# Reading the interface between a nanobody and ZapA

The target is the cell division protein ZapA from Chlorobiaceae, or possibly one domain of it. The site is helical, with a hydrophobic patch bordered by acidic and basic side chains.

Target sequence: MEKIDVNVYGDSYPLRVERRELTEKAARDVDKVMRLFAEKAPTFESSKLAVLTAISFAEKKIELEEEMASLKQNIARLNVFLRQNLS

Starting nanobody, 124 residues: EVQLVESGGGLVQPGGSLRLSCAASGRLFGFNRMGWYRQAPGKGRELVAGISSLGGRTGYADSVKGRFTISRDNAKNTLYLQMNSLRPEDTAVYYCAFLLGFGSFRADDEFAYWGQGTLVTVSS

This is the structural model for those sequences.
């Protein structure tokens, strides 16, 4: 576990992490998306910007899960084909 | 800041083909839903095609289905629109668009970012 500080939307957050570069990269992405929302909704409080940002990343996660499931299906079909052609 | 730069527009005869490209800024390209919109003179901006963040889902306006293909290359931070069987009514300025997270592909989406556009003219 490594101790780091990440800056997101003007605030610093002390974290204990297993993969420093991963968490720093994630924090930079959150900061960037919060600032993009802020450009379009300049009167929104940072808590609302953070929730919008969290919803955006949650949607991305769901899309990745769907694409992973499709890839797993394709691999399973390939394995059936290969087993049928090994004998 | 989001920067989107379209290219590939030009003059082409009816029935011809063009491929539009959009160079997108940075690391956020793979995060965002993207699309192509177009605006003919004196008309509103309309959705042409949309694509999910990872490219697994696509959608098209009825007027272009079967003729246009949207794709993206996240390694190159580039969005494409292959336009085949072009018609005079496809004449417009074509815009690359980037949508924050849960936004919809609507012409008036308040969370959309736009490029400067590239002109496509289909004329004999």
């Amino acid at each position: 576990m490594e101790k780091i500080d990440v800056n997101v939307y003007g605030d610093s957050y002390p974290l204990r992490v297993e993969r420093r570069e991963l968490t720093e990269k994630a924090a930079r992405d959150v900061d960037k998306v919060m600032r993009l929302f802020a450009e379009k909704a300049p009167t929104f409080e940072s808590s609302k910007l953070a929730v919008l940002t969290a919803i955006s990343f949650a949607e991305k996660k769901i899309e990745l899960e769907e694409e992973m499931a499709s890839l797993k299906q394709n691999i399973a079909r390939l394995n059936v084909f290969l087993r049928q052609n090994l004998s | 800041e989001v920067q989107l730069v379209e290219s590939g527009g030009g003059l082409v005869q009816p029935g011809g083909s063009l491929r539009l490209s959009c160079a997108a800024s940075g690391r956020l390209f793979g995060f965002n839903r993207m699309g192509w919109y177009r605006q003919a003179p004196g008309k509103g901006r309309e959705l042409v095609a949309g694509i999910s963040s990872l490219g697994g889902r696509t959608g098209y306006a009825d007027s272009v289905k079967g003729r246009f293909t949207i794709s993206r290359d996240n390694a190159k931070n580039t969005l494409y629109l292959q336009m085949n069987s072009l018609r005079p009514e496809d004449t417009a300025v074509y815009y690359c668009a980037f949508l924050l997270g849960f936004g919809s592909f609507r012409a008036d989406d308040e969370f959309a970012y736009w490029g400067q556009g590239t002109l496509v003219t289909v004329s004999s």

Numbering runs sequentially along each chain, with no antibody scheme. All structures and binding changes here are computed, and none has been checked by measurement. Each mutant is compared with the working design, the best one so far.

## CDR3, CDR2 and the hydrophobic patch

Q: In the binder, Leu54 packs on target Leu64 and Glu67, Leu99 has no steady contact, and Leu100 lies against target Leu36 and Phe37. What does L54V/L99H/L100F do?

A: Predicted affinity increases greatly, and this becomes the working design. Val54 keeps both contacts and His99 makes none. Phe100 adds packing on target Lys40 and a backbone hydrogen bond to Lys60. The ring may cover the patch better, though the three substitutions are not separated here.

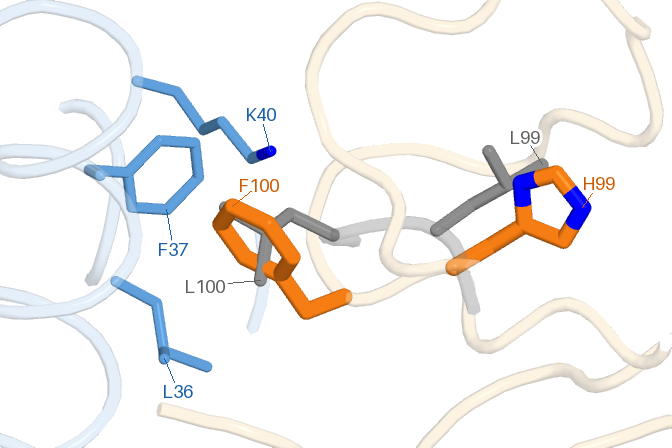
L100F and L99H near target Leu36, Phe37 and Lys40, with old side chains gray, new ones orange and target residues blue. Throughout, dashed lines are the polar contacts of just the one model drawn; the text counts only contacts that most of the models share.

Q: Binder Val54 and Phe100 hold those contacts, and the Ala112 backbone bonds to target Lys40. How does V54L/F100L/A112V fare?

A: It is expected to be a weaker binder. Val112 keeps the backbone bond, but Leu100 loses target Lys40 and Lys60, and Leu54 loses Glu67. The binder's Arg33 also drops its salt bridge to target Glu63. Any of these losses could contribute.

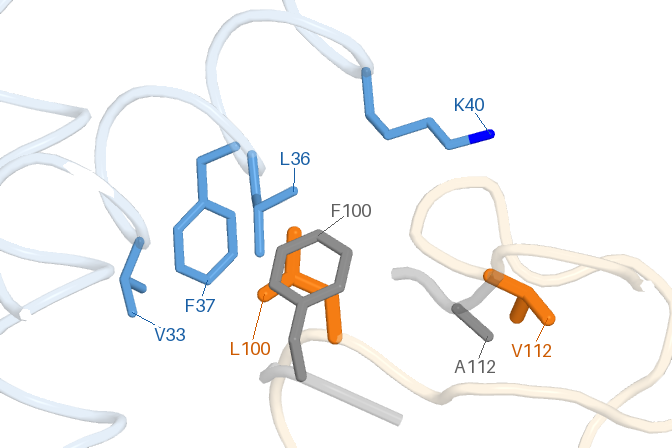
F100L and A112V beside target Leu36, Phe37 and Lys40.

Q: Binder Gly56 and Arg57 touch target Glu67, and Arg57 pairs with Glu66. Binder Tyr113 packs on target Leu36, Glu39 and Lys40, hydrogen-bonding to Glu39. What follows from G56N/R57P/Y113L?

A: Predicted affinity is about the same, so the working design stays. Asn56 bonds to target Glu67, Pro57 has no steady partner, and Leu113 keeps only Leu36. The lost contacts may matter little, or be offset.

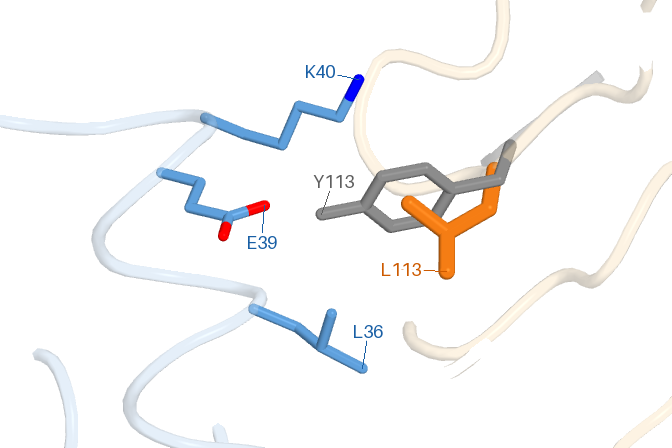
Y113L beside target Leu36, Glu39 and Lys40.

Q: Binder Ser53 grazes target Glu63, while Phe100 and Phe111 share target Phe37 and Lys40. What about S53G/F100I/F111M?

A: Again, predicted affinity hardly moves. Ile100 packs on target Leu36 and Phe37, Met111 on Lys40, and Gly53 still grazes Glu63. Binder Val54 gains target Lys60 and Glu63, perhaps making up for the missing rings.

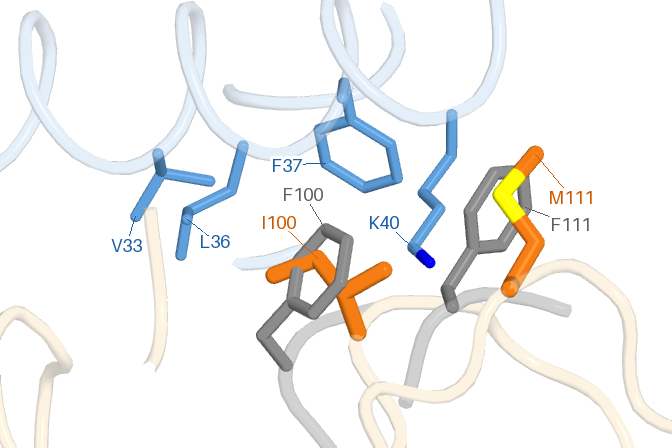
F100I and F111M beside target Leu36, Phe37 and Lys40.

Q: Binder Ser53 skims target Glu63, and Phe100 and Tyr113 both rest on target Leu36 and Lys40. Where does S53Y/F100W/Y113P lead?

A: To a large decrease in predicted affinity. The binder cannot be placed reliably, so there are no contacts to read. Two bulkier rings may crowd the interface, or proline may distort the loop.

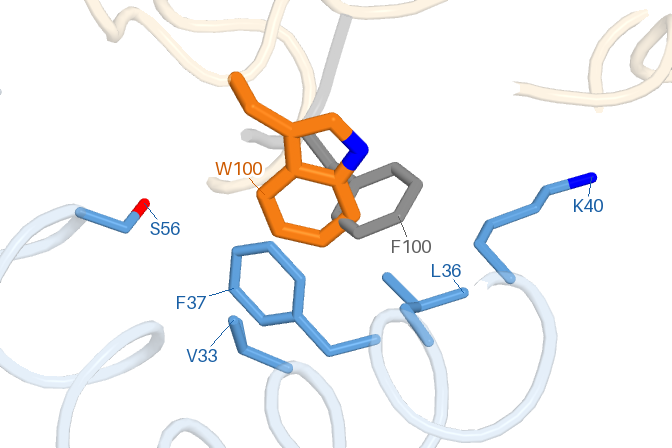
F100W with target Leu36, Phe37, Lys40 and Ser56.

## CDR1 and CDR3 along the helices

Q: Binder Arg27 pairs with target Asp29 near Lys25, Leu28 packs on target Lys32 and Val33, and Phe111 on target Phe37 and Lys40. What does R27Q/L28G/F111I do?

A: A much weaker binder is expected, again with no dependable bound structure. Removing a charge and shrinking two hydrophobic side chains may loosen both loops at once.

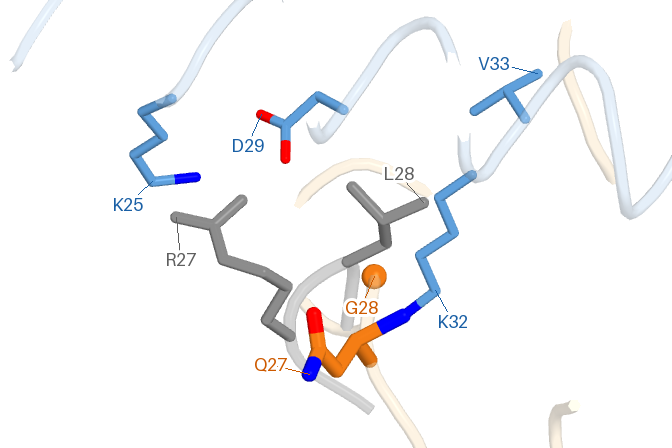
R27Q and L28G near target Lys25, Asp29, Lys32 and Val33.

Q: Binder Phe102 spans target Phe37, Leu52, Ile55 and Ser56, while Arg27 pairs with target Asp29 and Tyr113 bonds to target Glu39. How does R27L/F102L/Y113N compare?

A: Predicted affinity decreases sharply. Leu102 packs only on target Ile55, with a backbone bond to Glu59. Leu27 merely brushes target Lys32, and Asn113 target Lys40. All three positions lose contact, so the cost is probably shared.

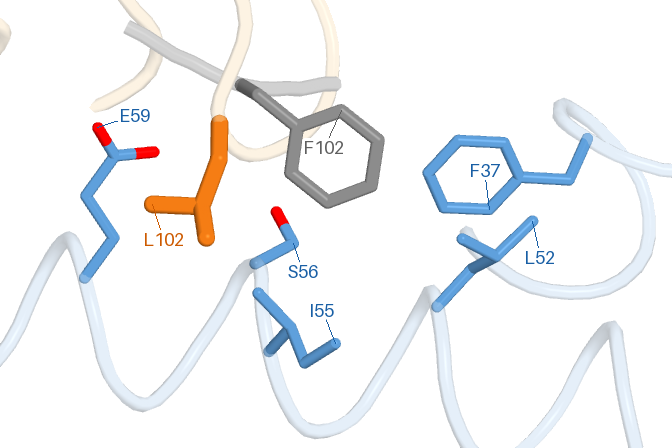
F102L with target Phe37, Leu52, Ile55, Ser56 and Glu59.

## The charged borders

Q: Binder Ser52 hydrogen-bonds to target Glu67. What happens with S52K alone?

A: Predicted affinity increases, and the substitution joins the working design. Lys52 forms a salt bridge with target Glu63, although binder Arg57 loses its bridge to Glu66. A long, positive side chain plausibly suits this row of glutamates.

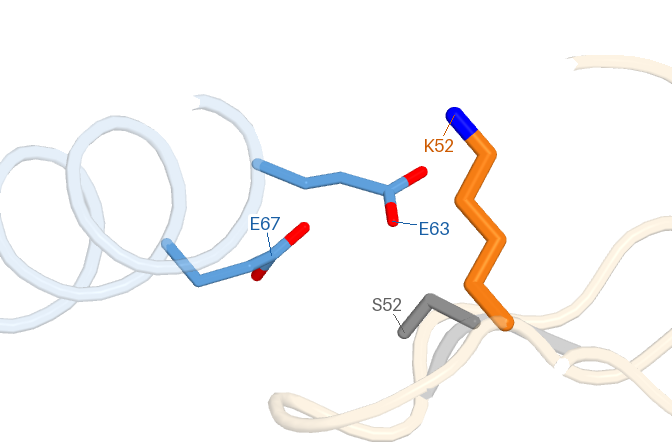
S52K beside target Glu63 and Glu67.

Q: Binder Tyr113 lies on target Leu36 and Lys40 and bonds to Glu39. What does Y113D bring?

A: This mutant is expected to bind more weakly. Asp113 pairs with target Lys40 but sits near the equally negative Glu39 and leaves Leu36, while binder Lys52 loses its salt bridge. Repulsion and lost packing probably outweigh the new ion pair.

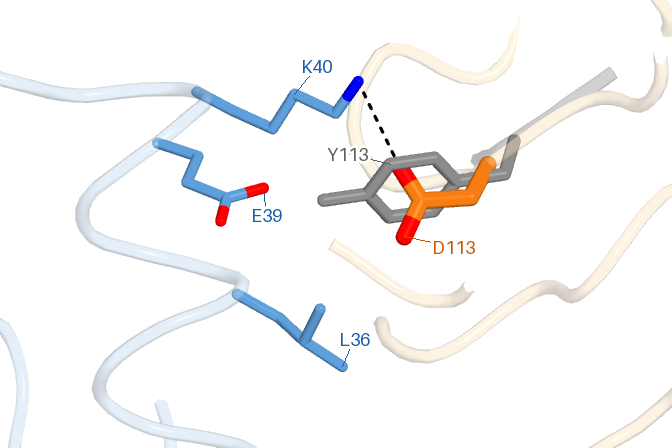
Y113D beside target Leu36, Glu39 and Lys40.

Q: In the working design, binder Leu28 packs on target Asp29 and Lys32, Gly56 has no steady contact, and Arg57 pairs with target Glu67. What about L28T/G56R/R57T?

A: A stronger binder is expected, and all three substitutions are carried forward. The Thr28 backbone bonds to target Lys32, and Arg56 packs on Glu67 as Thr57 lets go. Binder Arg27 gains packing on target Lys32 and Arg35 despite the like charge. CDR1 may sit better, but no substitution can be credited alone.

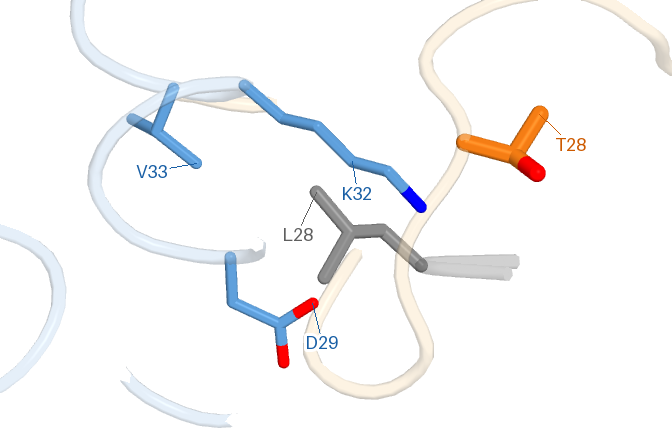
L28T near target Asp29, Lys32 and Val33.

## The centre of the site and its neighbours

Q: Binder Phe31 packs on target Lys60 and Leu64, and Phe100 on target Leu36, Phe37 and Lys40. The Phe100 and Gly101 backbones bond to Lys60. What does F31V/F100I/G101H do?

A: Predicted affinity decreases steeply. Val31 scarcely reaches target Lys60, Ile100 bonds to Ser56 instead and loses Lys40, and His101 bonds to Glu59. Since Ile100 is tolerated in an earlier mutant, the other two substitutions are suspects.

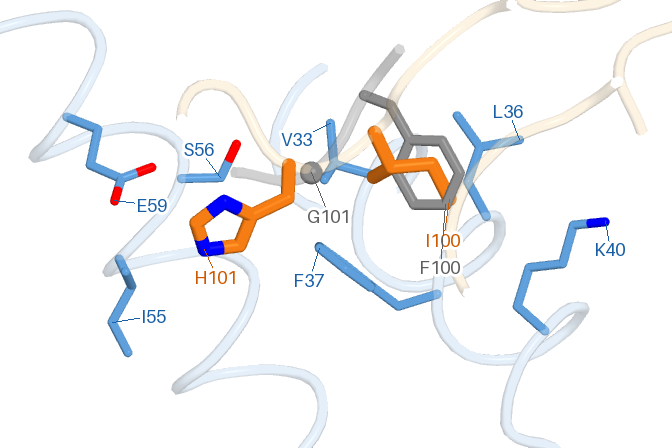
F100I and G101H with target Leu36, Phe37, Lys40, Ser56 and Glu59.

Q: Binder Phe98 only just reaches target Leu36. What is the effect of F98W?

A: The decrease in predicted affinity is large. Trp98 touches just as little, so its own contacts explain nothing. Despite some gains elsewhere, binder Arg27 and Thr28 lose target Lys32, which hints that the larger ring displaces CDR1.

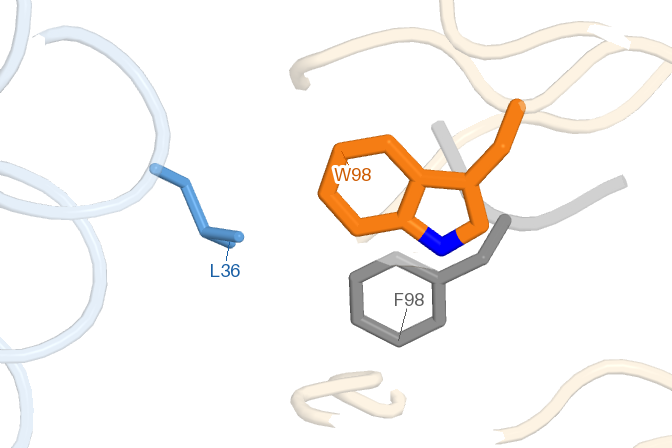
F98W beside target Leu36.

Q: Binder Phe29 packs on target Val33, Leu36 and Lys60. Phe102 covers target Phe37, Leu52, Ile55 and Ser56, and Phe111 meets Phe37 and Lys40. How does F29E/F102V/F111V fare?

A: It is expected to be a far weaker binder, and no trustworthy complex emerges. Losing three rings and putting a charge against hydrophobic surface probably undoes much of the packing.

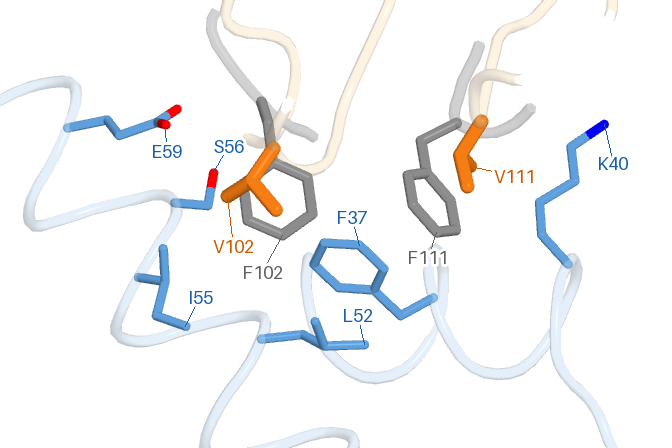
F102V and F111V with target Phe37, Lys40, Leu52 and Ile55.

Q: Binder Phe100 rests on target Leu36, Phe37 and Lys40. What does F100L do by itself?

A: Predicted affinity decreases greatly. Leu100 keeps target Leu36, Phe37 and the backbone bond to Lys60, and adds one to Ser56. It misses Lys40, and CDR1 loses contacts with target Lys32 and Arg35. Phenylalanine thus matters in this background, perhaps by seating both loops, though the earlier tolerance of Ile100 suggests that context counts.

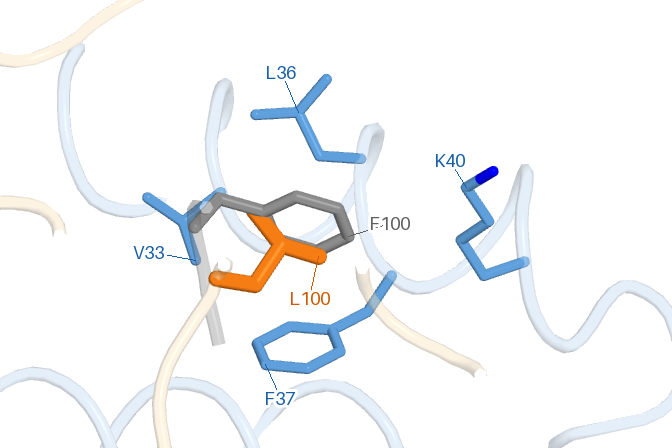
F100L beside target Val33, Leu36, Phe37 and Lys40.

Q: Binder Arg33 pairs with target Glu63, the Gly103 backbone bonds to target Glu59, and Tyr113 touches target Leu36, Glu39 and Lys40. What follows from R33K/G103Q/Y113L?

A: Much weaker binding is predicted. Lys33 preserves the salt bridge, but Gln103 has no steady contact and Leu113 keeps only target Leu36. Leu113 appears earlier without a net cost, so losing the flexible glycine may be the problem.

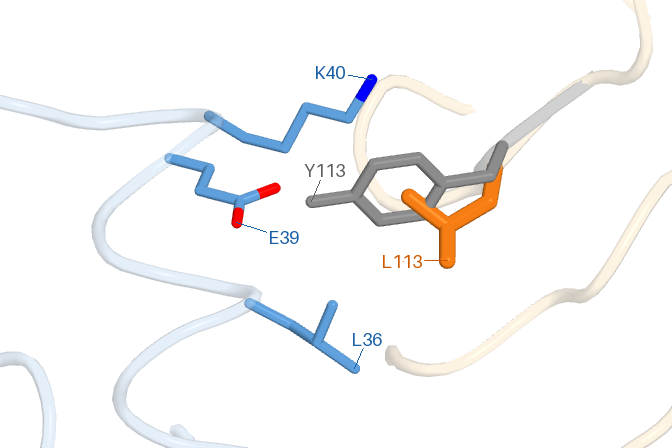
Y113L with target Leu36, Glu39 and Lys40.

Q: Take binder Arg33, with its bridge to target Glu63, alone. What does R33I do?

A: Predicted affinity decreases. Ile33 finds no steady partner, and binder Phe29 slips off target Leu36. The acidic surface probably favors a positive charge here.

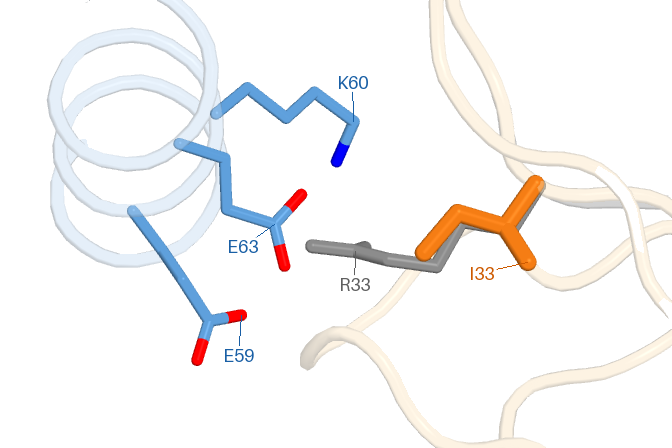
R33I near target Glu59, Lys60 and Glu63.

Q: Binder Phe100 and Phe111 both meet target Phe37 and Lys40, and Gly103 bonds to target Glu59. Where does F100L/G103Y/F111L land?

A: Far below the working design in predicted affinity. Leu100 loses target Lys40 and Lys60, Tyr103 makes no steady contact, and both Leu111 and binder Phe102 lose target Phe37. F100L is costly alone, so the others' share is unclear.

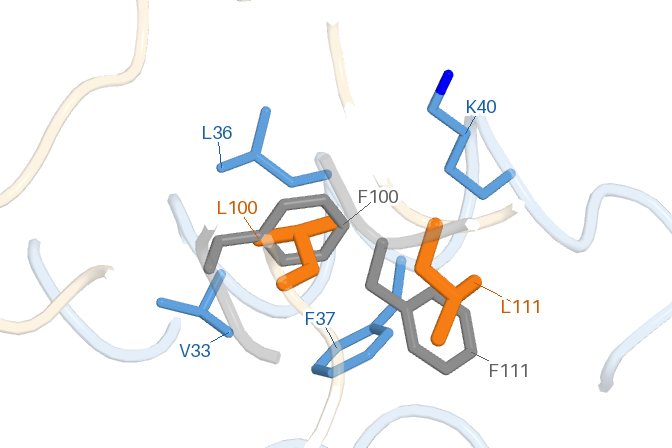
F100L and F111L beside target Leu36, Phe37 and Lys40.

Q: Binder Thr28 bonds to target Lys32, Lys52 by now only grazes target Glu63, and Phe100 sits on the hydrophobic patch. What about T28L/K52S/F100L?

A: This is expected to be a much weaker binder. Leu28 packs on target Asp29 and Lys32, Ser52 has no steady contact, and Leu100 loses target Lys40 and Lys60. Each substitution reverses part of an earlier gain, though F100L alone could account for the drop.

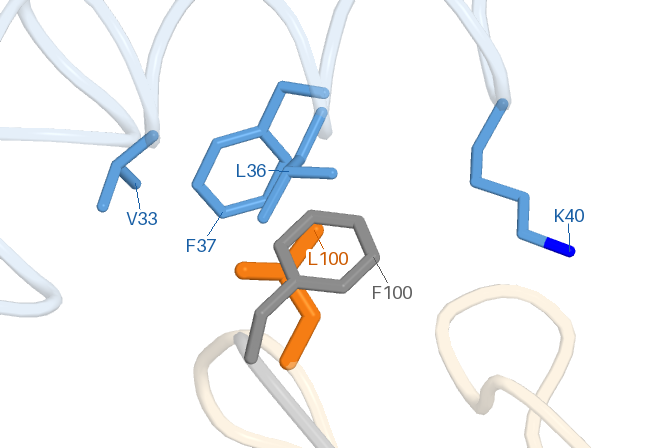
F100L with target Leu36, Phe37 and Lys40.

Q: Binder Arg56 packs on target Glu67, while Phe100 and Tyr113 share target Leu36 and Lys40. What does R56S/F100M/Y113M do?

A: Predicted affinity decreases by a wide margin. Ser56 of the binder bonds to target Glu67, Met100 loses target Lys40, and Met113 keeps its packing but not the Glu39 bond. Binder Arg27 also leaves target Lys32 and Arg35. Flexible methionines may replace flat rings poorly.

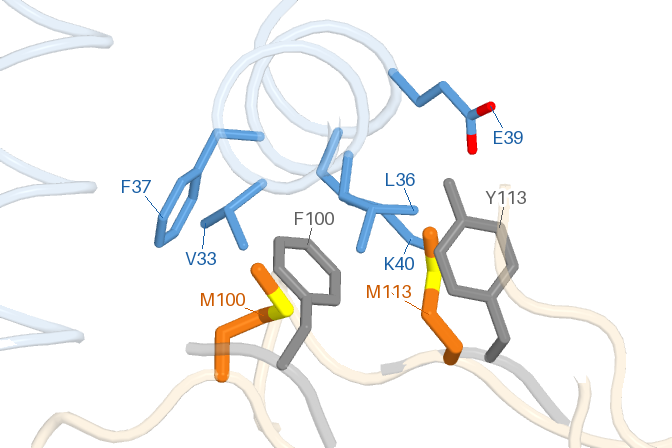
F100M and Y113M with target Leu36, Phe37, Glu39 and Lys40.

## What the target asks of a binder

The best design carries L28T/S52K/L54V/G56R/R57T/L99H/L100F. It is expected to be a much stronger binder than the start, and its modelled interface is moderately confident.

Final sequence: EVQLVESGGGLVQPGGSLRLSCAASGRTFGFNRMGWYRQAPGKGRELVAGIKSVGRTTGYADSVKGRFTISRDNAKNTLYLQMNSLRPEDTAVYYCAFHFGFGSFRADDEFAYWGQGTLVTVSS

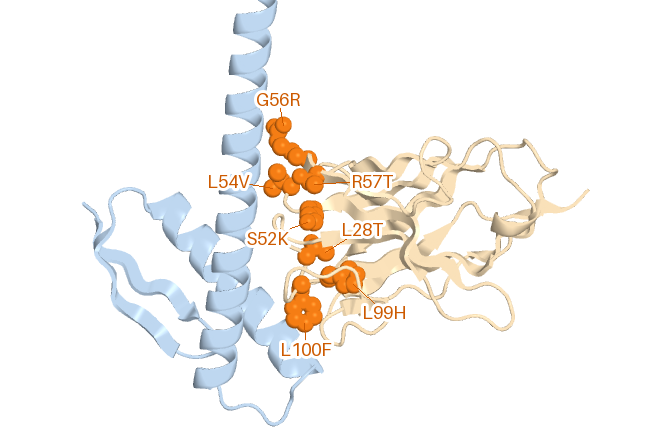
The whole final complex, with the target pale blue, the binder pale orange and side chains that differ from the start as orange spheres.

The predictions favor aromatic side chains over target Leu36, Phe37 and their neighbours. Binder Phe100 has the most direct support. Phe29, Phe31, Phe102 and Phe111 complete the packing, though they are tested only in combinations. Glycines at binder positions 101 and 103 may help the backbone reach target Lys60 and Glu59.

Near target Glu63 and Glu67, the predictions favor positive side chains: Arg33 and Lys52 on the binder, and less certainly Arg56. On the other border, binder Arg27, Thr28 and Tyr113 engage target Lys32, Glu39 and Lys40. The predictions argue against leucine at binder position 100, tryptophan at 98, isoleucine at 33 and aspartate at 113, and generally against shrinking the rings that cover the hydrophobic patch.